The target is a DUF7674 domain-containing protein from Actinomycetes, and the sequence shown may represent a single domain of it. The binding site is a largely helical surface in which small nonpolar and polar side chains are interspersed with acidic ones, bordered by a loop near the C terminus.

Target sequence: MTTPGVPPTDGTTPQPPAPGAPGGSAPAPAASPDVRFVEELVAELPGFADAYEAHVFNENGVLPHVFFMDVVEETVQAFLGEESDVPDWRRTLDFLEERTGSDTPEVQAVIVTSFLNDLPYPGQPGHDIVRHLPPRMAATFSRIRPKG

Starting sequence of the 63-residue minibinder: PTREEFIEFLFEMIYFNQADDEDDDDEEFESLKERYLYFKEEFPDSKEYQFVLDRQWNKVKKR

Predicted structure:
């Protein structure tokens, strides 16, 4: 007869990870969709982690429209080859493309107003990145900035 | 105002700036300016909303 309910681990089968995070912290509040979107970006592209940590320190929280100034800057820097420890600009564009056309207005506002509309203008360094926009982003960009 | 109304206004500023129409009358621009000021006053404590409103409004003013 095994002891009920609490057998010791005997190594014959892998045990799944222990359930539940350690208690004692309040559960994370439900973040607004645009804040969750930023957190997903940083989780998928950890090269944004330093910018994210500085942003949270400076703002005492996540302000997606403000944080995306850093996203644009680092994406353009990566495109120009000026920094090796920023996220891969192609992967950043792919991440945003997958979420372009989301039914979530808060996310669309960040992508359109604080990324696409903030890309370099003609004559500025890195403007050529607009020629590499994936299809949904390119279509949206053409509507909001028809002269480039 | 709701967050949704704010977002709609952000897009309205962007679409105003893409207009290639040189015969826009001052009434359309003044109407947009009144709404920009309205949203600025309705979110005085939101650094984020103040930031994005001003950033996009400055692109309208550069027409």
């Amino acid at each position: 007869m095994t002891t009920p309910g609490v057998p010791p681990t005997d190594g014959t089968t892998p045990q799944p990870p222990a359930p539940g995070a350690p208690g004692g912290s309040a559960p994370a509040p439900a973040a607004s969709p645009d804040v969750r979107f930023v957190e997903e970006l940083v989780a998928e592209l950890p090269g944004f982690a330093d910018a994210y940590e500085a942003h949270v320190f400076n703002e005492n929280g996540v302000l997606p429209h403000v944080f995306f100034m850093d996203v644009v800057e680092e994406t353009v820097q990566a495109f120009l080859g000026e920094e090796s420890d920023v996220p891969d600009w192609r992967r950043t564009l792919d991440f945003l493309e997958e979420r372009t056309g989301s039914d979530t207005p808060e996310v669309q506002a960040v992508i359109v107003t604080s990324f696409l509309n903030d890309l370099p203008y003609p004559g500025q360094p890195g403007h050529d990145i607009v020629r590499h926009l994936p299809p949904r982003m390119a279509a949206t960009f053409s509507r909001i900035r028809p002269k480039g | 105002p709701t967050r949704e109304e704010f977002i709609e206004f952000l897009f309205e500023m962007i679409y105003f700036n893409q207009a290639d129409d040189e015969d826009d009358d001052d009434e359309e621009f003044e109407s947009l300016k009144e709404r920009y000021l309205y949203f600025k006053e309705e979110f005085p404590d939101s650094k984020e909303y103040q930031f994005v409103l001003d950033r996009q409004w400055n692109k309208v003013k550069k027409r």

All structures described here, and every gain, loss or neutral effect, are computational estimates and have not been measured. In the starting complex, binder helix 1 lies along target Pro105, Glu106, Ala109, Val112 and Thr113 and extends to Ile144. Binder helix 3 covers target Leu63, His65, Val66 and Met69, with salt bridges to Glu59 and Asp118. Each step introduces one or more replacements into the parent sequence, meaning the best binder design up to that point.

In step 1, our calculations indicate that p.Glu48Asp favors complex formation with the target. In binder helix 3, Glu48 packs against target Leu63 and His65 and hydrogen-bonds to the His65 backbone. Asp48 retains these interactions, adds contact with Pro64 and also bonds to the Val66 backbone. The shorter side chain probably presents its carboxylate better to this stretch of main chain, although it remains near the like-charged target Asp34. Nearby, binder Tyr49 gains contact with target His65. This variant becomes the parent sequence.

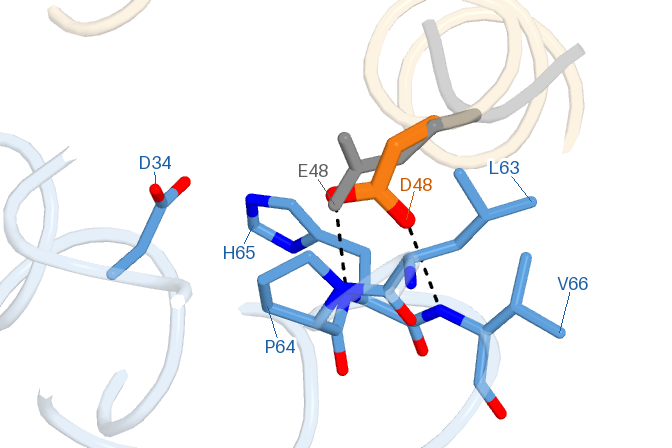
Close-up of p.Glu48Asp, with the old side chain in gray, the new one in orange, and target Asp34, Leu63, Pro64, His65 and Val66 in blue. Here and below, any dashes link polar atoms that lie close in one sampled model; the text counts only contacts that most of the models share.

Following p.Ile14Val in step 2, the target is predicted to be bound as well as by the parent sequence. Valine at this helix 1 position touches target Thr113, Asn117 and Ile144, just as isoleucine does. A smaller branched, nonpolar side chain apparently suffices here. The parent sequence is retained.

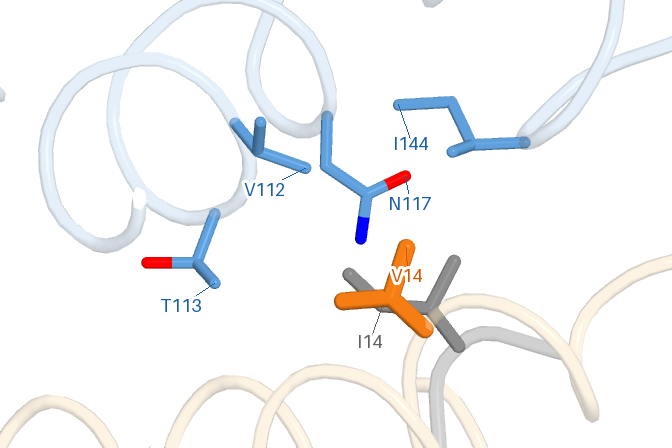
The p.Ile14Val replacement beside target Val112, Thr113, Asn117 and Ile144.

Step 3 assesses the variant combining p.Phe11Tyr, p.Gln18Glu and p.Asp48Glu, whose predicted binding is weaker than that of the parent sequence. In binder helix 1, Tyr11 keeps target Val112 and Thr113 but loses Ala109, while Glu18 rests on target Pro146 as glutamine does. Glu48 gives up target Pro64 and the Val66 backbone bond. This reversal of step 1 plausibly contributes, but the other replacements may too. None is carried forward.

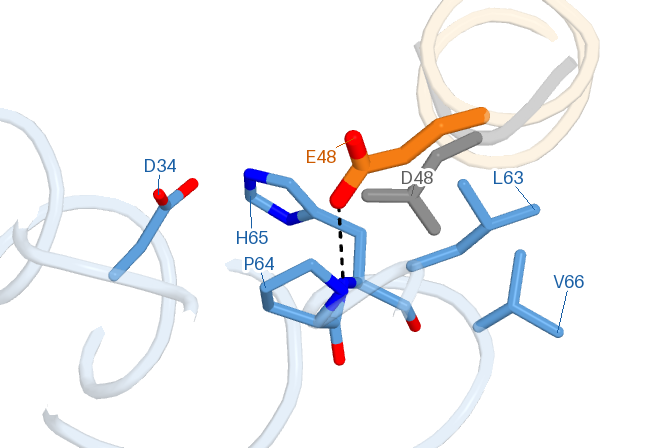
The p.Asp48Glu replacement near target Asp34 and Leu63 to Val66, with the old binder superposed on the new pose.

If p.Phe11Thr, p.Asp48Phe and p.Phe51Ala are made together in step 4, the binder is expected to bind the target far worse. No reliable complex is obtained, so only the former contacts can be interpreted. Phenylalanine at position 48 cannot make the aspartate's side-chain hydrogen bonds, and alanine lacks the ring with which binder Phe51 covers target His65, Val66 and Met69. Threonine likewise offers less surface to target Ala109, Val112 and Thr113. These effects cannot be separated, and the variant is discarded.

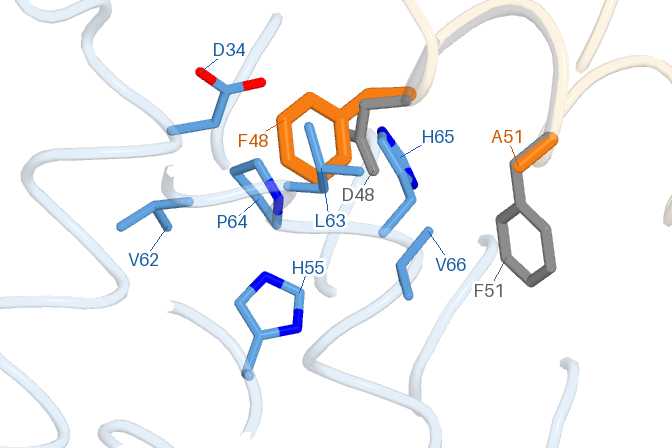
The p.Asp48Phe and p.Phe51Ala replacements near target Asp34, His55 and Val62 to Val66, with the variant superposed on the earlier pose.

The step 5 variant, carrying p.Tyr15Gln, p.Lys47Gly and p.Asp48Val, is dropped, with much poorer predicted binding. Its placement on the target is again uncertain. In the parent sequence, binder Tyr15 contacts target Ile144, and binder Lys47 lies on target Leu63 while pairing with Glu59. Glycine removes that charge and may destabilize helix 3, and valine cannot reproduce the hydrogen bonds of binder Asp48. Loss of this aspartate is shared with step 4, but is isolated in neither.

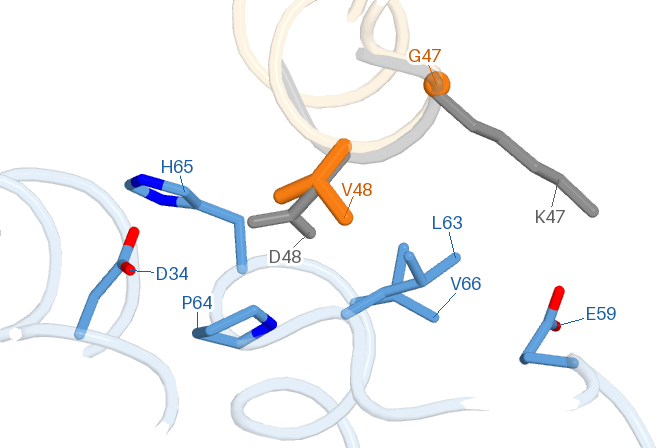
The p.Asp48Val and p.Lys47Gly replacements near target Asp34, Glu59 and Leu63 to Val66, with the variant superposed on the earlier pose.

For p.Lys59Ser in step 6, computed binding to the target is steady. Lys59, in binder helix 3, bonds to the backbone of target Asn117 and forms a salt bridge with Asp118. Serine makes no persistent contact, and binder Arg55 also loses its bridge to Asp118. These charge pairs thus seem to add little, perhaps because water competes for them. The parent sequence stands.

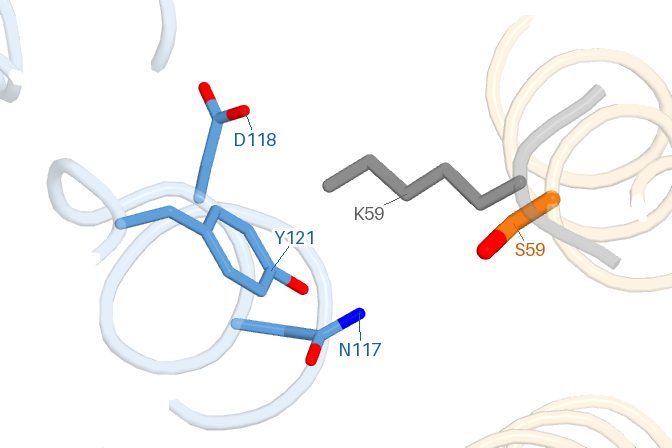
The p.Lys59Ser replacement beside target Asn117, Asp118 and Tyr121.

In step 7, our calculations indicate that p.Ile7Met disfavors complex formation. Both side chains pack from binder helix 1 against target Pro105, Glu106 and Ala109, so the local contacts do not explain the decline. Methionine is more flexible and may cost more to hold in place. Farther away, binder Gln18 loses target Pro146 and binder Lys59 loses its bond to the target Asn117 backbone. Ile7 is kept.

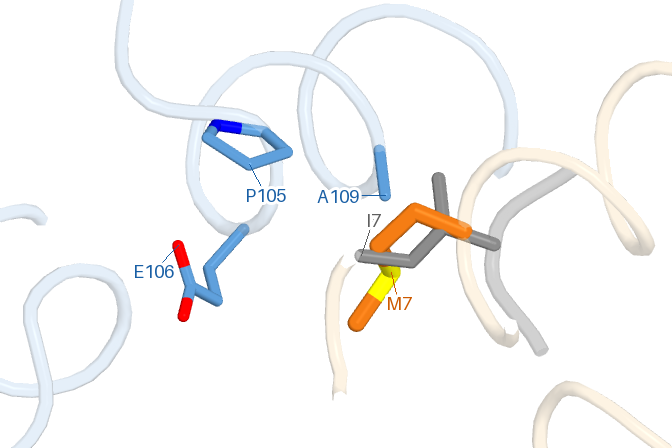
The p.Ile7Met replacement beside target Pro105, Glu106 and Ala109.

After p.Gln18Asn in step 8, the target is expected to be bound about as well as before. The shorter amide leaves target Pro146 to lie against Ile144 and hydrogen-bond to its backbone. One contact with this end of the site appears to substitute for another, and the parent sequence is unchanged.

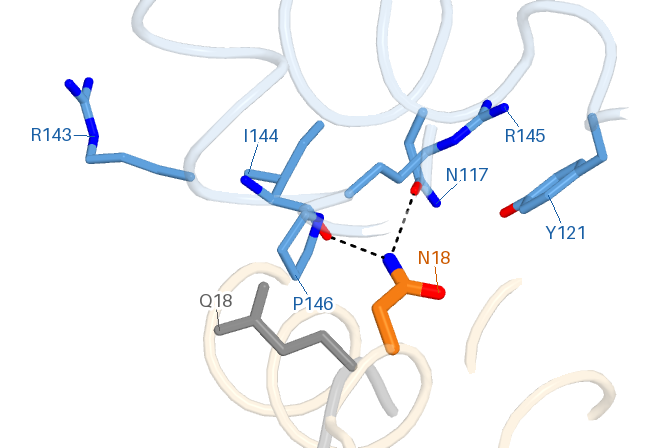
The p.Gln18Asn replacement among target Asn117, Tyr121 and Arg143 to Pro146.

Step 9 examines p.Tyr49Gln, for which modelled binding is on par with that of the parent sequence. Tyr49 in binder helix 3 rests against target His65, whereas glutamine only grazes target Asp34. The ring seems dispensable, possibly because other helix 3 residues still surround His65. The replacement is not adopted.

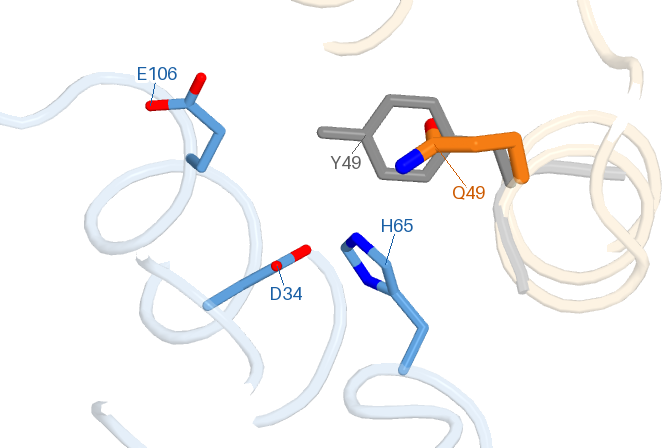
The p.Tyr49Gln replacement near target Asp34, His65 and Glu106.

If p.Ile7Phe is made in step 10, the binder is predicted to bind equally well. The ring meets target Pro105, Glu106 and Ala109, as isoleucine and methionine do. Size therefore seems not to be limiting, and phenylalanine may fare better than methionine because it has fewer rotatable bonds. The parent sequence keeps Ile7.

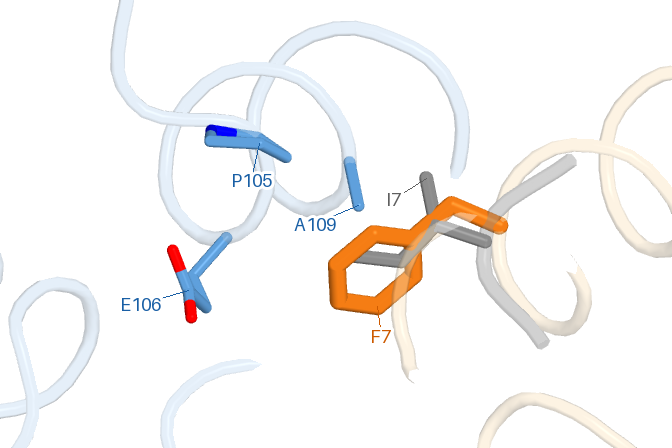
The p.Ile7Phe replacement against target Pro105, Glu106 and Ala109.

The p.Gln56Leu variant of step 11 shows neither gain nor loss in predicted binding. Gln56, in binder helix 3, is only marginally in contact with target Asn117, while leucine packs against target Thr113. This added nonpolar contact is apparently too modest to matter, and it is not carried forward.

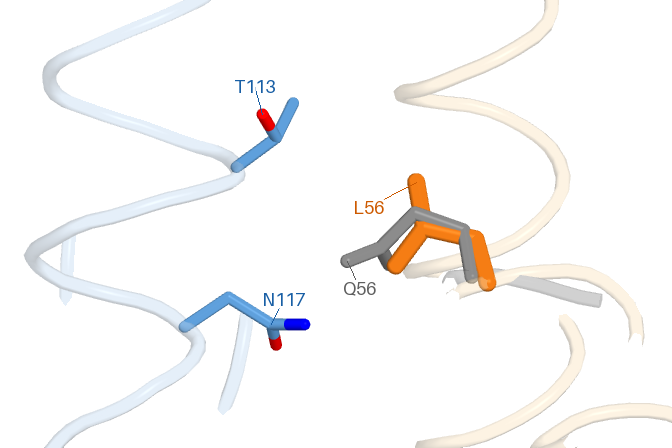
The p.Gln56Leu replacement beside target Thr113 and Asn117.

For p.Gln18His in step 12, computed binding holds level. Histidine preserves the contact with target Pro146, adds Ile144 and hydrogen-bonds to the Arg143 backbone. As in step 8, a new backbone bond from this position brings no evident advantage, perhaps because it merely replaces a bond to water. The parent sequence is retained.

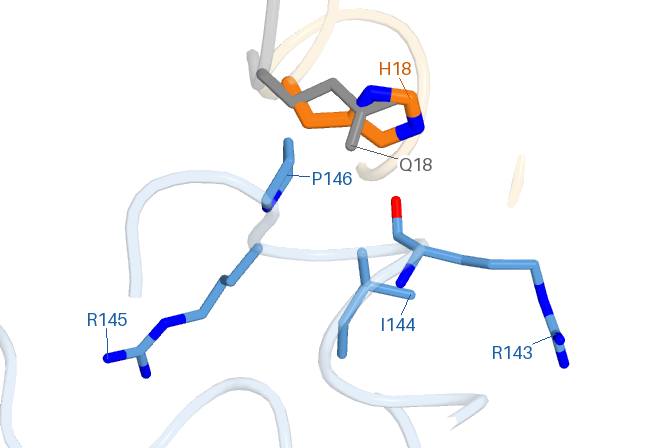
The p.Gln18His replacement beside target Arg143, Ile144, Arg145 and Pro146.

In step 13, our calculations indicate that p.Tyr15Glu, p.Tyr49His and p.Arg55Glu are jointly neutral toward complex formation. Binder positions 15 and 49 lose their respective contacts with target Ile144 and His65. Binder Arg55 bonds to the target Thr113 backbone and Ser114 and pairs with Asp118, whereas Glu55 only brings a like charge near Asp118. Binder Gln56 takes over the Thr113 bond. Tolerance of so many losses suggests that these side chains are peripheral, although compensation cannot be excluded. The parent sequence stands.

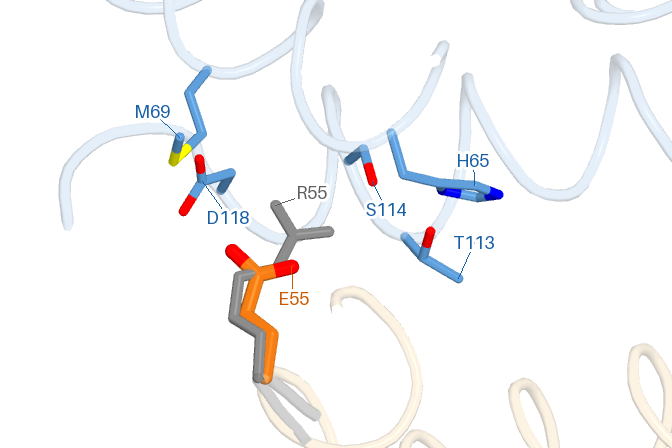
The p.Arg55Glu replacement among target His65, Met69, Thr113, Ser114 and Asp118.

Following p.Gln18Asn, p.Phe29Lys and p.Val52Ile in step 14, the target is predicted to be bound better than by the parent sequence. Binder Asn18 now hydrogen-bonds to target Asn117, Tyr121 and the Ile144 backbone, and packs against Ile144 and Arg145. In helix 3, Ile52 keeps valine's contact with target His65 and extends to Thr113. Position 29, in helix 2, has no lasting target contact as either residue. Since p.Gln18Asn alone is neutral, the gain presumably requires at least one of the other replacements, but cannot be assigned further. All three enter the new parent sequence.

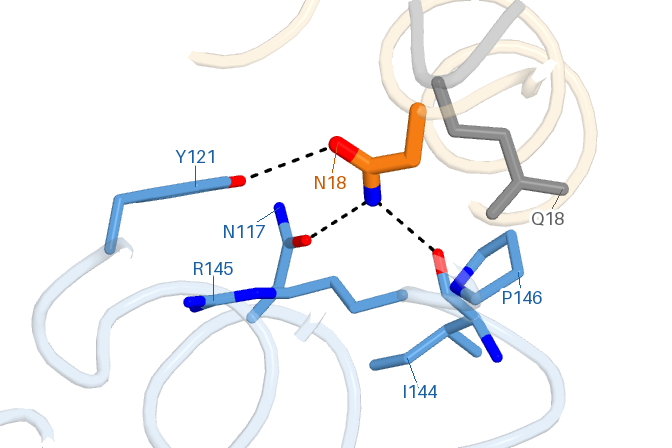
The p.Gln18Asn replacement among target Asn117, Tyr121 and Ile144 to Pro146, with the old binder superposed on the new pose.

Step 15 assesses p.Phe51Arg, p.Ile52Asn and p.Gln56Met together, and modelled binding is weaker than that of the parent sequence. Binder Arg51 forms a salt bridge with target Glu59 and keeps Val66, but abandons His65 and Met69. Binder Asn52 hydrogen-bonds to target His65 and Thr113, while Met56, like glutamine, only brushes Thr113 and Asn117. The new polar interactions may fail to repay the lost nonpolar packing, although no single replacement can be blamed. The variant is set aside.

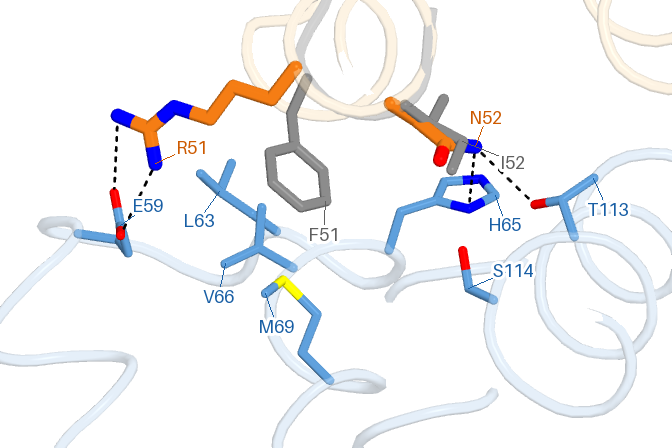
The p.Phe51Arg and p.Ile52Asn replacements among target Glu59, Leu63, His65, Val66, Met69, Thr113 and Ser114.

If p.Arg63Lys is made in step 16, the binder is expected to bind just as well. Neither side chain at the binder's C terminus engages the target consistently, and the positive charge is preserved, which probably accounts for the lack of effect. Binder Arg63 is kept.

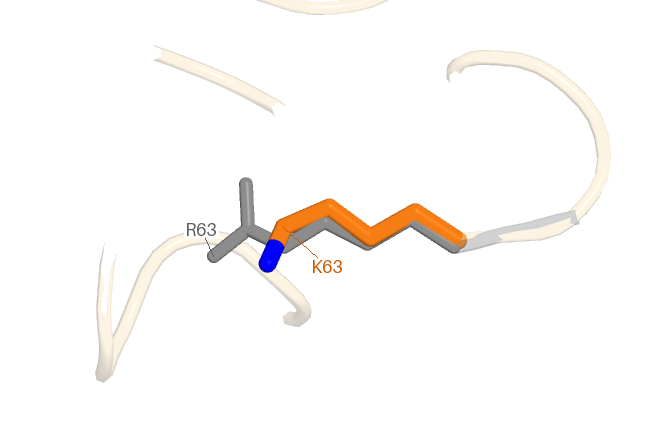
The p.Arg63Lys replacement, with no target residue close enough to be drawn.

The step 17 variant, with p.Ile14Asp, p.Asp48Glu and p.Ile52Met, is dropped, as its predicted binding is far worse. Binder Asp14 hydrogen-bonds to target Asn117 but loses the packing against Thr113 and Ile144. Binder Glu48 again forfeits target Pro64 and the Val66 backbone bond, and Met52 loses target Thr113. The binder shifts on the target, with Ile7 and Leu10 leaving target Pro105 and Thr113, respectively. A carboxylate at a position suited to isoleucine or valine may compound the known cost of Glu48, but their shares are unresolved.

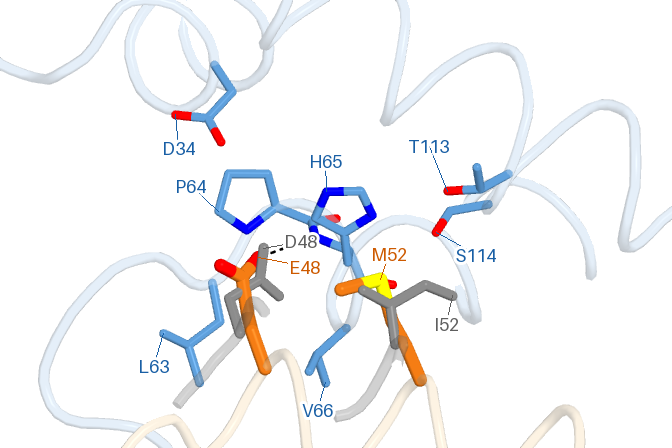
The p.Asp48Glu and p.Ile52Met replacements near target Asp34, Leu63 to Val66, Thr113 and Ser114.

For p.Phe11Gln in step 18, computed binding is essentially unchanged. The ring's packing against target Ala109, Val112 and Thr113 disappears, and glutamine provides no stable substitute. The contacts do not readily explain this tolerance, although binder Asp20 gains a salt bridge to target Lys147 and binder Arg55 and Gln56 gain packing. The result cautions against attributing the losses in steps 3 and 4 to position 11. Phe11 is retained.

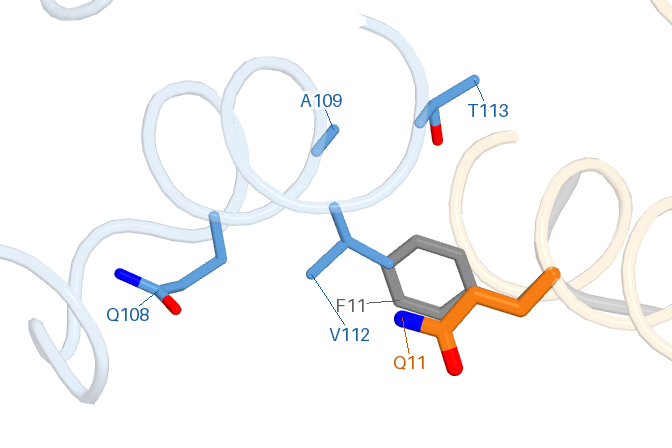
The p.Phe11Gln replacement beside target Gln108, Ala109, Val112 and Thr113.

In step 19, our calculations indicate that p.Glu22Trp is neutral toward complex formation. Glu22, in the binder loop after helix 1, pairs with target Lys147, whereas tryptophan finds no regular partner. Binder Asp20 forms a salt bridge with Lys147 instead, suggesting that the loop's acidic residues can stand in for one another. The parent sequence is unchanged.

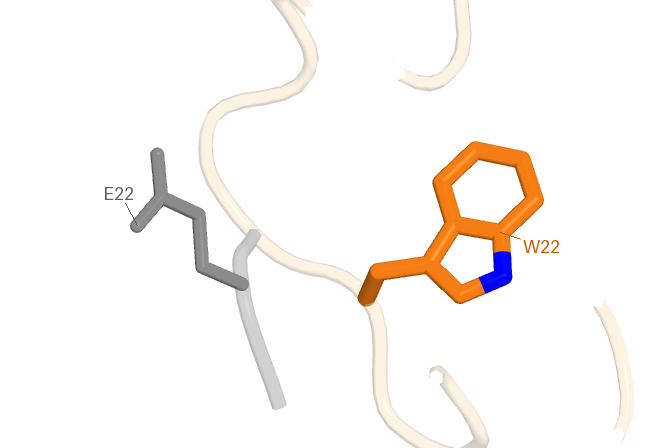
The p.Glu22Trp replacement, with the old binder superposed on the new pose and no target residue close enough to be drawn.

The best design overall is that of step 14, which differs from the start by p.Gln18Asn, p.Phe29Lys, p.Glu48Asp and p.Val52Ile. It is predicted to bind better than the starting design, and its interface is modelled with confidence.

Final sequence: PTREEFIEFLFEMIYFNNADDEDDDDEEKESLKERYLYFKEEFPDSKDYQFILDRQWNKVKKR

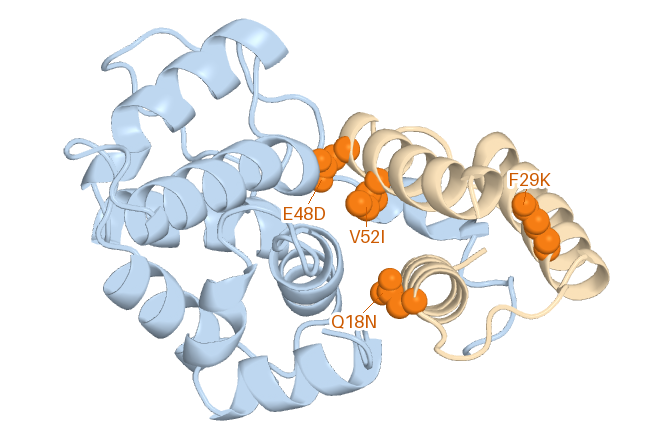
The whole final complex, with the target in pale blue, the binder in pale orange and side chains that differ from the start as orange spheres.

The predictions most clearly favor aspartate at binder position 48, where a short carboxylate meets the backbone of target His65 and Val66. Glutamate is less suitable, and both variants with a nonpolar residue there fare very poorly. Beside it, they favor retaining Phe51 over target His65, Val66 and Met69, and a branched nonpolar residue at position 52, although this evidence comes from combined replacements. In binder helix 1, they support isoleucine or phenylalanine at position 7, facing target Pro105 and Ala109, and isoleucine or valine at position 14, between target Thr113 and Ile144. Asn18 supplies hydrogen bonds around target Asn117, Tyr121 and Ile144, but is favored only together with Lys29 and Ile52.

Binder positions 11, 15, 22, 49, 55, 56, 59 and 63 each accept a replacement without predicted loss, and the salt bridges to target Asp118 appear dispensable. The predictions argue against methionine at position 7, against lengthening Asp48 or removing its carboxylate and, more tentatively, against exchanging the nonpolar side chains at positions 14, 51 and 52 for polar or charged ones, even when these make new hydrogen bonds or salt bridges.